# Interface mutations in a minibinder designed against Pelobates thioredoxin-2

Target, thioredoxin-2 from Pelobates: MIEVYDDDELRDKVKQCAGKLCVITFNSVGCGACKQTTKLLEGLSEQMPDVTFIKVDVKKADEFVQKYKISGVPAFMFLIDGVIAECFQGGNTDYLRKTIERLYSQC

Starting minibinder, 85 residues: SRRELARALRRRFLAAGQRLLEEKADRLSSDEMWFGMRLIAAGYSAYVSRIRQSPGLSEEELRRLHEEMRREMEEALRRFLEEVQ

Predicted complex (target, then binder):
């Protein structure tokens, strides 16, 4: 999984995902639900090398947080060719896995 | 190719919805923004499902289905955005 540390890095990595499924997780230090969902995504990233998984701390992604009005963590955005195909907030790992599998099958 | 066309049309479907949402984004609350994004996602899911149910569509039929379902998604999104003040 790719970790980015500011909006410029995040934007650049999203641009590099052309033609691929890109999964962005917005996290925070001390977020218990984020630990569970991150563990799942780390496992999926090893199984799906053609999917780009990006992790970013909300405090480091102010531009994206403001643009998409992120109000809680964990939050997820799922991009196909740089455009949002799915999104949600909350730490439901089962829903997260199913969502990724569905979008992956659609690519 | 047909596969390239189908992929391009799916990309254009999503971009059209995102563009409409971005035009109004400054006036949306967090909940309204996320609801709008999920309307686009729902339209996309329906569109992909229809393509999968119809594996033999010609290029013309693919373009027509795209136009129909994109317009339906945009109308739902516009209706939502008009209700937001």
């Amino acid at each position: 999984m790719i970790e980015v540390y500011d909006d410029d890095e995040l934007r650049d990595k999203v641009k590099q995902c052309a033609g691929k499924l890109c999964v962005i997780t917005f996290n925070s230090v001390g977020c218990g639900a984020c630990k569970q969902t991150t563990k799942l995504l780390e496992g999926l990233s090893e199984q799906m090398p053609d999917v780009t998984f990006i992790k970013v701390d909300v405090k480091k992604a102010d531009e994206f947080v403001q643009k998409y009005k992120i109000s809680g963590v964990p939050a997820f955005m799922f991009l196909i060719d740089g455009v949002i195909a799915e999104c949600f907030q909350g730490g439901n790992t089962d829903y997260l896995r199913k969502t990724i599998e569905r979008l992956y099958s659609q690519c | 190719s047909r596969r390239e066309l189908a992929r391009a049309l799916r990309r254009r479907f999503l971009a059209a919805g995102q563009r409409l949402l971005e035009e109004k984004a400054d006036r949306l609350s967090s909940d309204e923004m996320w609801f709008g994004m999920r309307l686009i996602a729902a339209g996309y899911s329906a569109y992909v499902s229809r393509i999968r149910q119809s594996p033999g569509l010609s290029e013309e039929e693919l373009r027509r289905l795209h136009e129909e379902m994109r317009r339906e998604m945009e109308e739902a999104l516009r209706r939502f955005l008009e209700e937001v003040q």

The target site combines a helix end and loop, from Lys67 to Ser71, with a strand surface from Ile80 to Gln89 that includes an acidic loop residue, Asp81. Binder helix 1 runs from target Asp81 past Val83 to Lys69. Binder helix 2 meets the same Lys69 loop, crosses the strands and reaches target Gln106. All structures and binding effects here are computed estimates, and none has been tested by experiment. Each mutant is built from and compared with the incumbent, the best design up to that point.

## 1. Q18I, A25E and M33H

Together, Q18I, A25E and M33H come out far behind the starting design in the prediction. Originally, binder Gln18 grazes target Tyr68, Val83 and Ile84, the backbone of binder Ala25 hydrogen-bonds to target Lys69, and binder Met33 rests against target Tyr68 and Lys69. The mutant cannot be placed reliably on the target, so its contacts offer no explanation and no single mutation can be blamed. All three are dropped.

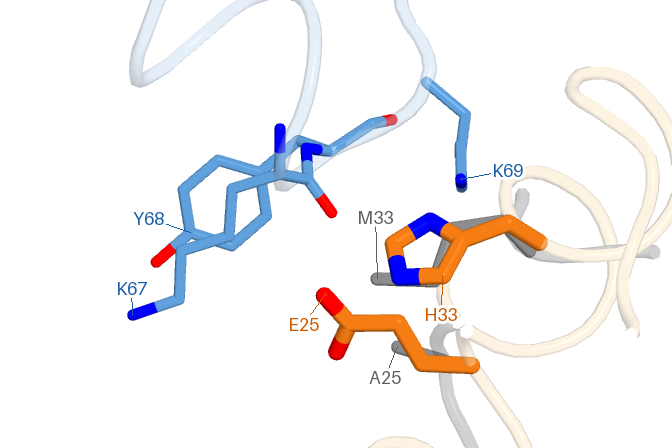
M33H and A25E near target Lys67, Tyr68 and Lys69, with old side chains in gray, new ones in orange and target residues in blue. Only one of the repeated predictions is pictured each time, with dashes for its possible hydrogen bonds; some don't hold up in repeat predictions, and the text doesn't count them.

## 2. R52E

R52E, in helix 2, comes out ahead in the prediction and is carried forward. Binder Arg52 lies against target Gln106 and hydrogen-bonds to the backbone of target Ser105, whereas Glu52 only brushes Gln106. The arginine's contacts therefore appear dispensable. The reversed charge may suit the surroundings, but direct contacts do not explain the gain.

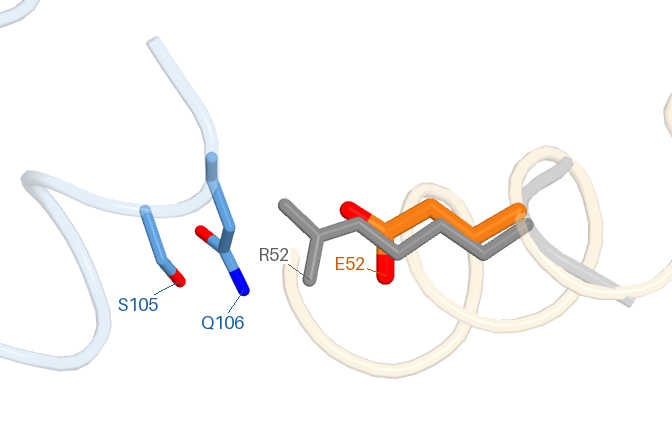
R52E beside target Ser105 and Gln106.

## 3. L20I

The prediction puts L20I about level with the incumbent, which is retained. Neither leucine nor isoleucine makes lasting contact with the target from this helix 1 position, consistent with a neutral exchange of similar nonpolar side chains.

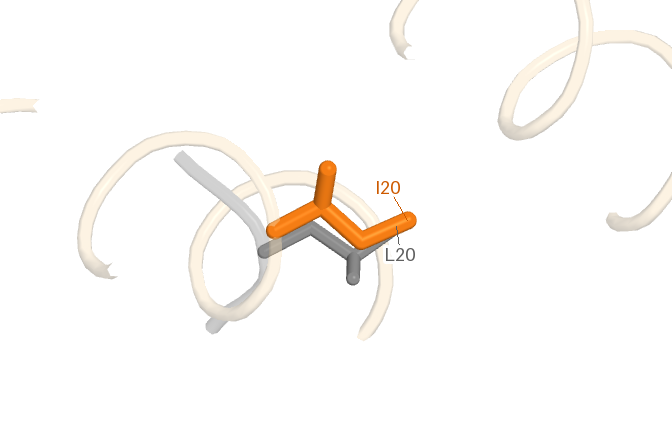
L20I, with no target residue close enough to draw.

## 4. W34Q and S45E

The helix 2 pair W34Q and S45E comes out behind in the prediction and is discarded. Binder Trp34 hydrogen-bonds to the target backbone at Tyr68 and Lys69 and covers target Cys87, Phe88 and Gln89. Gln34 keeps only the Gln89 contact. Binder Met37 and Arg38 also lose contacts with target Cys87, as does binder Tyr44 with target Ala85.

Binder Glu45 forms a salt bridge with target Arg102, which the serine hardly reaches, and a hydrogen bond to target Gln106. Binder Gln18 gains hydrogen bonds too. These polar additions probably cannot replace a broad indole ring spanning loop and strand, although neither mutation is tested alone.

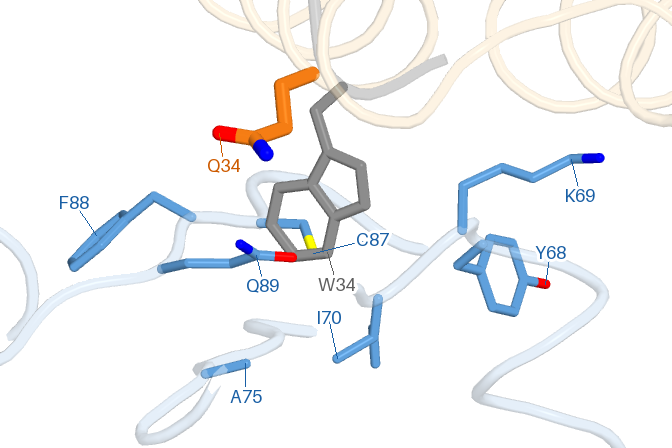
W34Q among target Tyr68, Lys69, Cys87, Phe88 and Gln89.

## 5. Q18A

Q18A leaves the prediction essentially unchanged and is not adopted. From helix 1, binder Gln18 leans on target Val83, which the shorter alanine scarcely reaches. The glutamine side chain thus seems to contribute little.

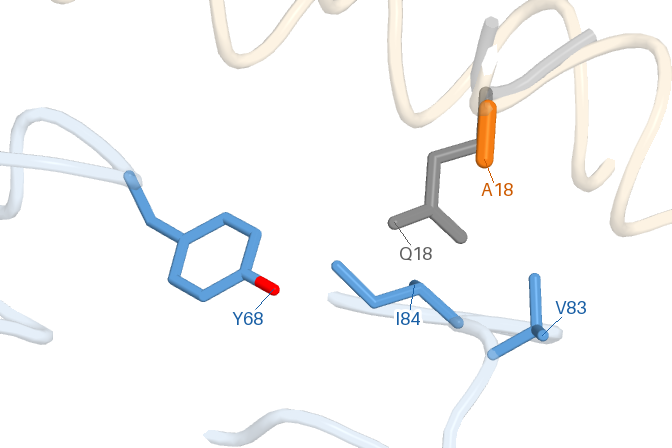
Q18A near target Tyr68, Val83 and Ile84.

## 6. A41Y

A41Y, in helix 2, comes out about even in the prediction. Binder Ala41 sits against target Glu86, while the much larger tyrosine contacts target Ile80, Val83, Ile84 and Ala85 in a shifted pose. Its neighbors in helix 2 gain packing, but binder Arg11, Leu14 and Ser30 lose theirs against target Asp81, Ala85 and Lys69, respectively. The gains and losses appear to cancel, and alanine stays.

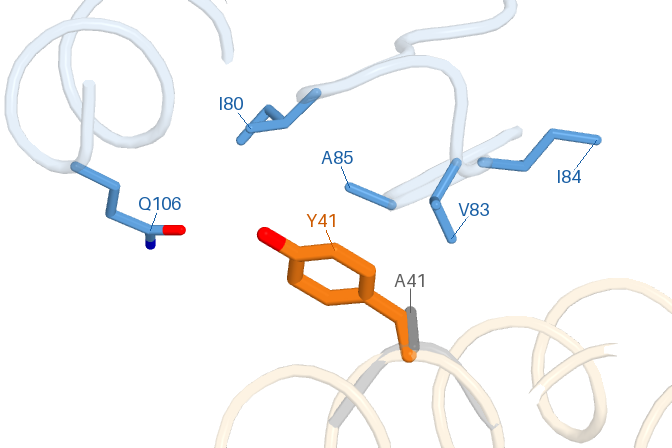
A41Y with target Ile80, Val83, Ile84, Ala85 and Gln106, the old binder superimposed on the new pose.

## 7. R10H and R38T

With R10H and R38T, the design falls behind in the prediction, so both arginines remain. In helix 1, binder Arg10 hydrogen-bonds to the backbone of target Gln106, while histidine makes no persistent contact. In helix 2, binder Arg38 forms a salt bridge with target Glu86 and a hydrogen bond to the backbone of target Cys87, while threonine merely skims Cys87. Losing arginine's reach and charge is a plausible cause, but the cost cannot be divided between the positions.

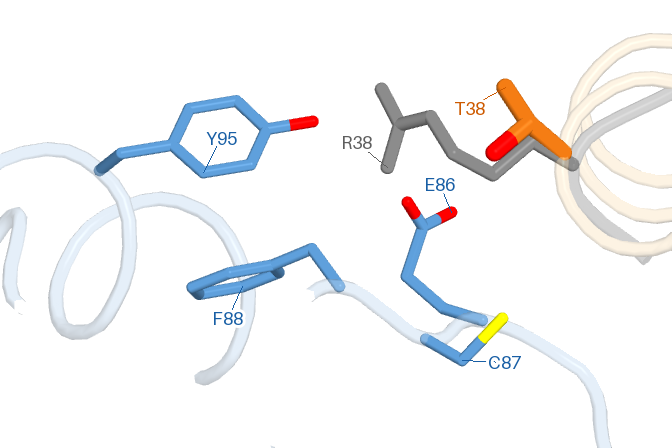
R38T near target Glu86, Cys87, Phe88 and Tyr95.

## 8. E22D

E22D ties roughly with the incumbent in the prediction and is not kept. Binder Glu22, in helix 1, forms a salt bridge with target Lys67. Aspartate has the same charge but is one methylene shorter and loses the contact, suggesting that this ion pair adds little.

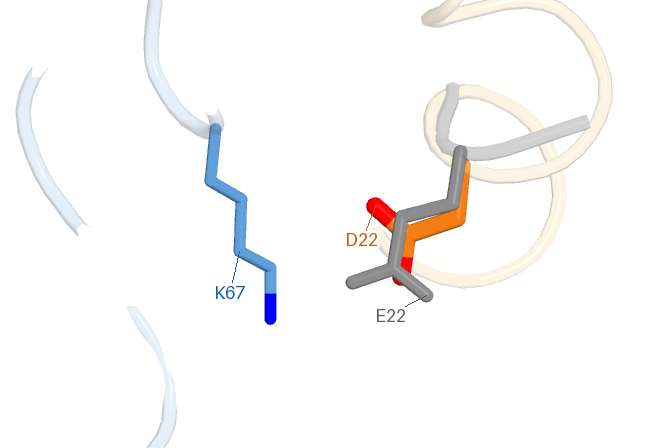
E22D beside target Lys67.

## 9. Q18F and K24Y

Combining Q18F and K24Y in helix 1 puts the mutant ahead in the prediction, and it becomes the incumbent. Binder Phe18 lies against target Ile84, whereas glutamine meets target Val83. Neither lysine nor tyrosine at binder position 24 engages the target consistently. Elsewhere, binder Arg7 gains a salt bridge with target Asp81 and binder Trp34 reaches target Met77, while binder Arg11 loses its packing against Asp81. An aromatic ring on a nonpolar strand residue is a reasonable explanation, but a contribution from Tyr24 cannot be excluded.

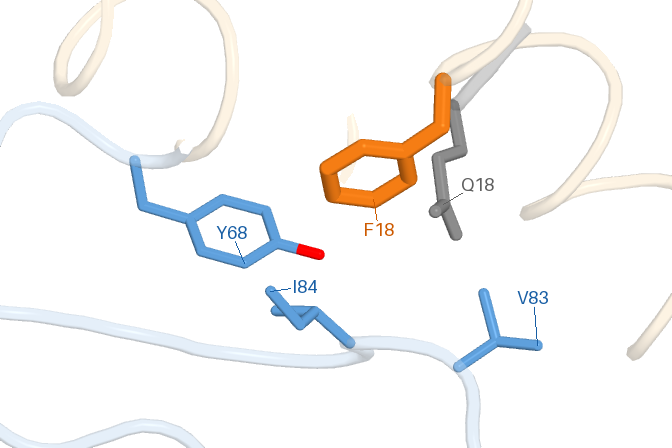
Q18F near target Tyr68, Val83 and Ile84.

## 10. R11D

R11D comes out far behind in the prediction and is rejected. Binder Arg11, in helix 1, hydrogen-bonds to the backbone of target Asp81 and lies along target Val83. Aspartate holds neither contact, and binder Leu14 loses its packing against target Ile84. The short side chain probably cannot span the gap, and its negative charge may also be repelled by Asp81.

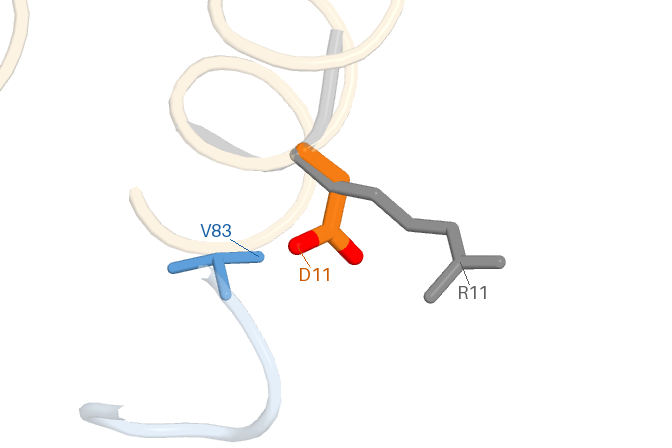
R11D near target Val83, the old binder superimposed on the new pose.

## 11. S45A

S45A makes no appreciable difference to the prediction, and serine is retained. Both side chains only graze target Arg102 from helix 2, so the hydroxyl seems unimportant. The salt bridge between binder Arg38 and target Glu86, absent from the incumbent's model, reappears without evident benefit.

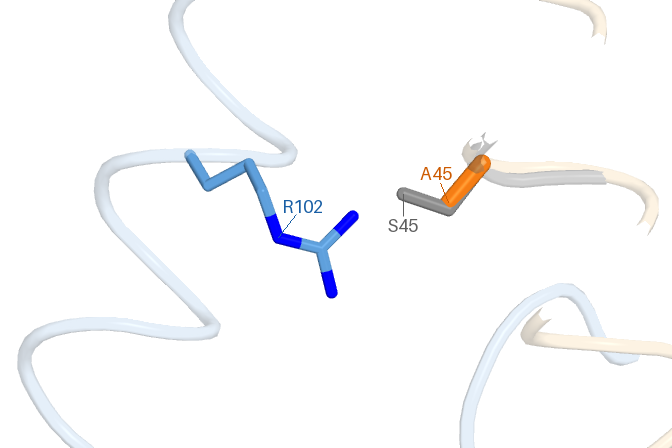
S45A beside target Arg102.

## 12. L20I, A46R and E83A

The mutant carrying L20I, A46R and E83A comes out about level in the prediction and is set aside. These binder positions lie in helices 1, 2 and 3, respectively, and none has a stable target contact before or after mutation. Binder Arg38 again pairs with target Glu86 without moving the outcome.

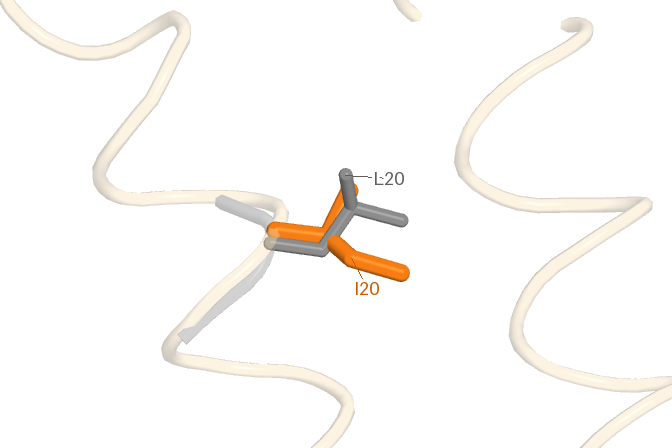
L20I, with no target residue within drawing range.

## 13. A15I, D26E and G36A

A15I, D26E and G36A together come out ahead in the prediction, and all three are carried forward. In helix 1, binder Ile15 settles against target Val83, which alanine hardly reaches, and binder Glu26 makes a backbone hydrogen bond to target Lys69 in place of a glancing contact. Binder position 36, in helix 2, stays off the interface. Binder Arg11 regains packing against target Asp81, and binder Arg38 its salt bridge with target Glu86.

Fuller nonpolar coverage of Val83 may help, as may alanine's greater helix propensity relative to glycine. Their separate effects are unresolved.

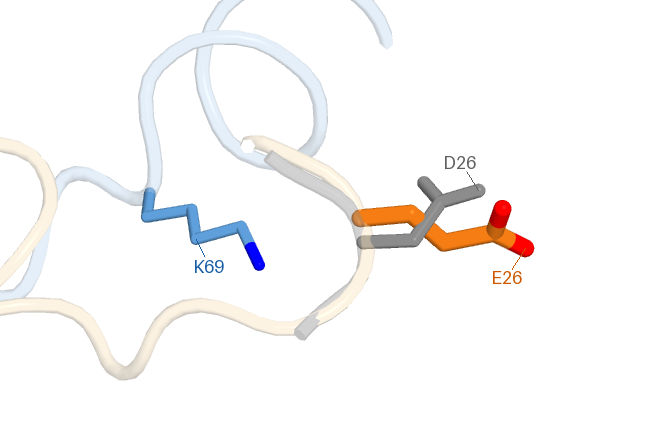
D26E beside target Lys69.

## 14. L28Y

L28Y lands behind the incumbent in the prediction and is dropped. Binder Leu28, in the loop between helices 1 and 2, hydrogen-bonds through its backbone to target Lys69, while tyrosine makes only marginal contact. Binder Ala25 and Glu26 also lose their backbone bonds to Lys69, and binder Ile15 loses its packing against target Val83. The spread of these losses suggests that the bulky ring disturbs the seating of the loop and helix 1.

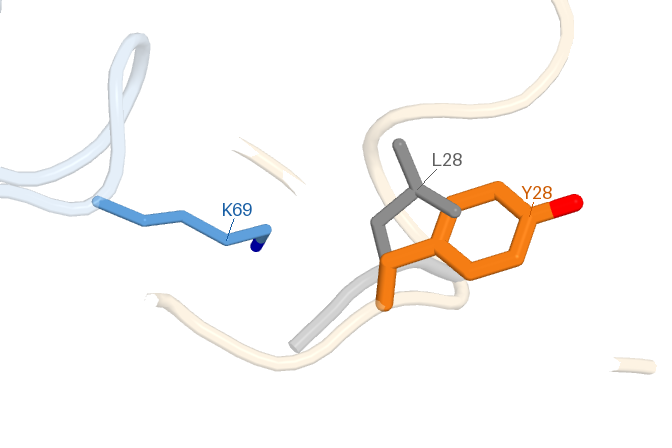
L28Y beside target Lys69.

## 15. L14Y, E26D and S30T

The prediction places the combination of L14Y, E26D and S30T far behind, and the incumbent stands. In helix 1, binder Leu14 covers target Val83, Ile84 and Ala85. Tyrosine gives up Ala85 while adding a hydrogen bond to the Ile84 backbone. Binder Asp26 lacks the backbone bond to target Lys69. In helix 2, binder Thr30 keeps serine's contacts with Lys69 but trades a hydrogen bond to target Ser71 for packing.

Binder Arg11 also loses its hold on target Asp81 and Val83, although binder Ala41 and Tyr44 gain strand contacts. Displacement of Arg11 by the nearby Tyr14 would fit the large cost of R11D, but this mutant does not isolate the cause.

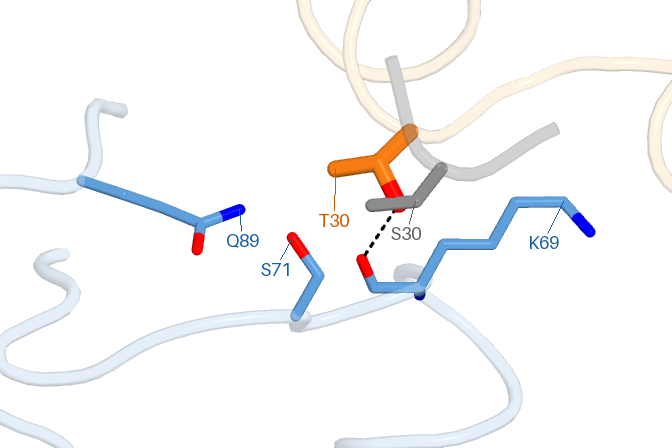
S30T near target Lys69, Ser71 and Gln89.

## 16. E26Q and L28V

With E26Q and L28V, the design comes out about even in the prediction, and neither is adopted. Both binder positions, at the end of helix 1 and in the following loop, lose their backbone hydrogen bonds to target Lys69. These bonds therefore look dispensable, and the cost of L28Y more likely reflects the ring's bulk and its wider disruption.

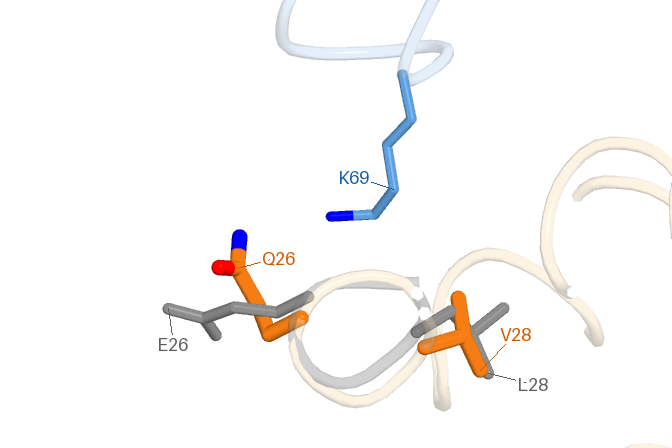
L28V and E26Q beside target Lys69.

## Final design

The best design overall carries A15I, Q18F, K24Y, D26E, G36A and R52E. It comes out far ahead of the start in the prediction, and its interface is modeled with confidence.

Final sequence: SRRELARALRRRFLIAGFRLLEEYAERLSSDEMWFAMRLIAAGYSAYVSRIEQSPGLSEEELRRLHEEMRREMEEALRRFLEEVQ

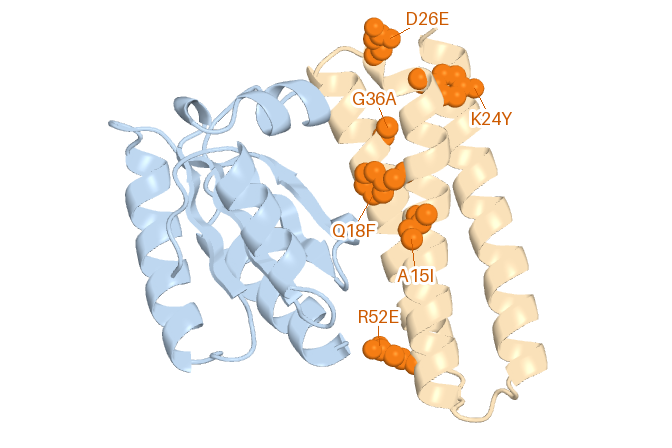
The whole final complex, with the target in pale blue, the binder in pale orange and side chains that differ from the start as orange spheres.

## What the target wants from a binder

The predictions favor nonpolar coverage of target Val83, Ile84 and Ala85, supplied by binder Leu14, Ile15 and Phe18, although the last two are tested only alongside other mutations. The clearest single preference is for a long, positive side chain at binder position 11, where arginine reaches target Asp81 and Val83.

On binder helix 2, the favored design keeps a large aromatic, Trp34, between the target's Lys69 loop and Cys87 strand, and Arg38 against target Glu86 and Cys87. Small, polar Ser30 of the binder hydrogen-bonds to that loop. Binder Met33, Met37, Tyr44 and Val48 complete the packing but are not tested individually. At binder position 52, glutamate is preferred to arginine.

The predictions argue against aspartate at binder position 11 and a bulky aromatic at 28, and, less directly, against shortening binder Trp34 or Arg38 or enlarging Leu14. The single mutations tried at binder positions 20, 22, 41 and 45 make little difference. Added contacts bring no predicted advantage in mutants that also loosen those of binder Arg11 or Trp34.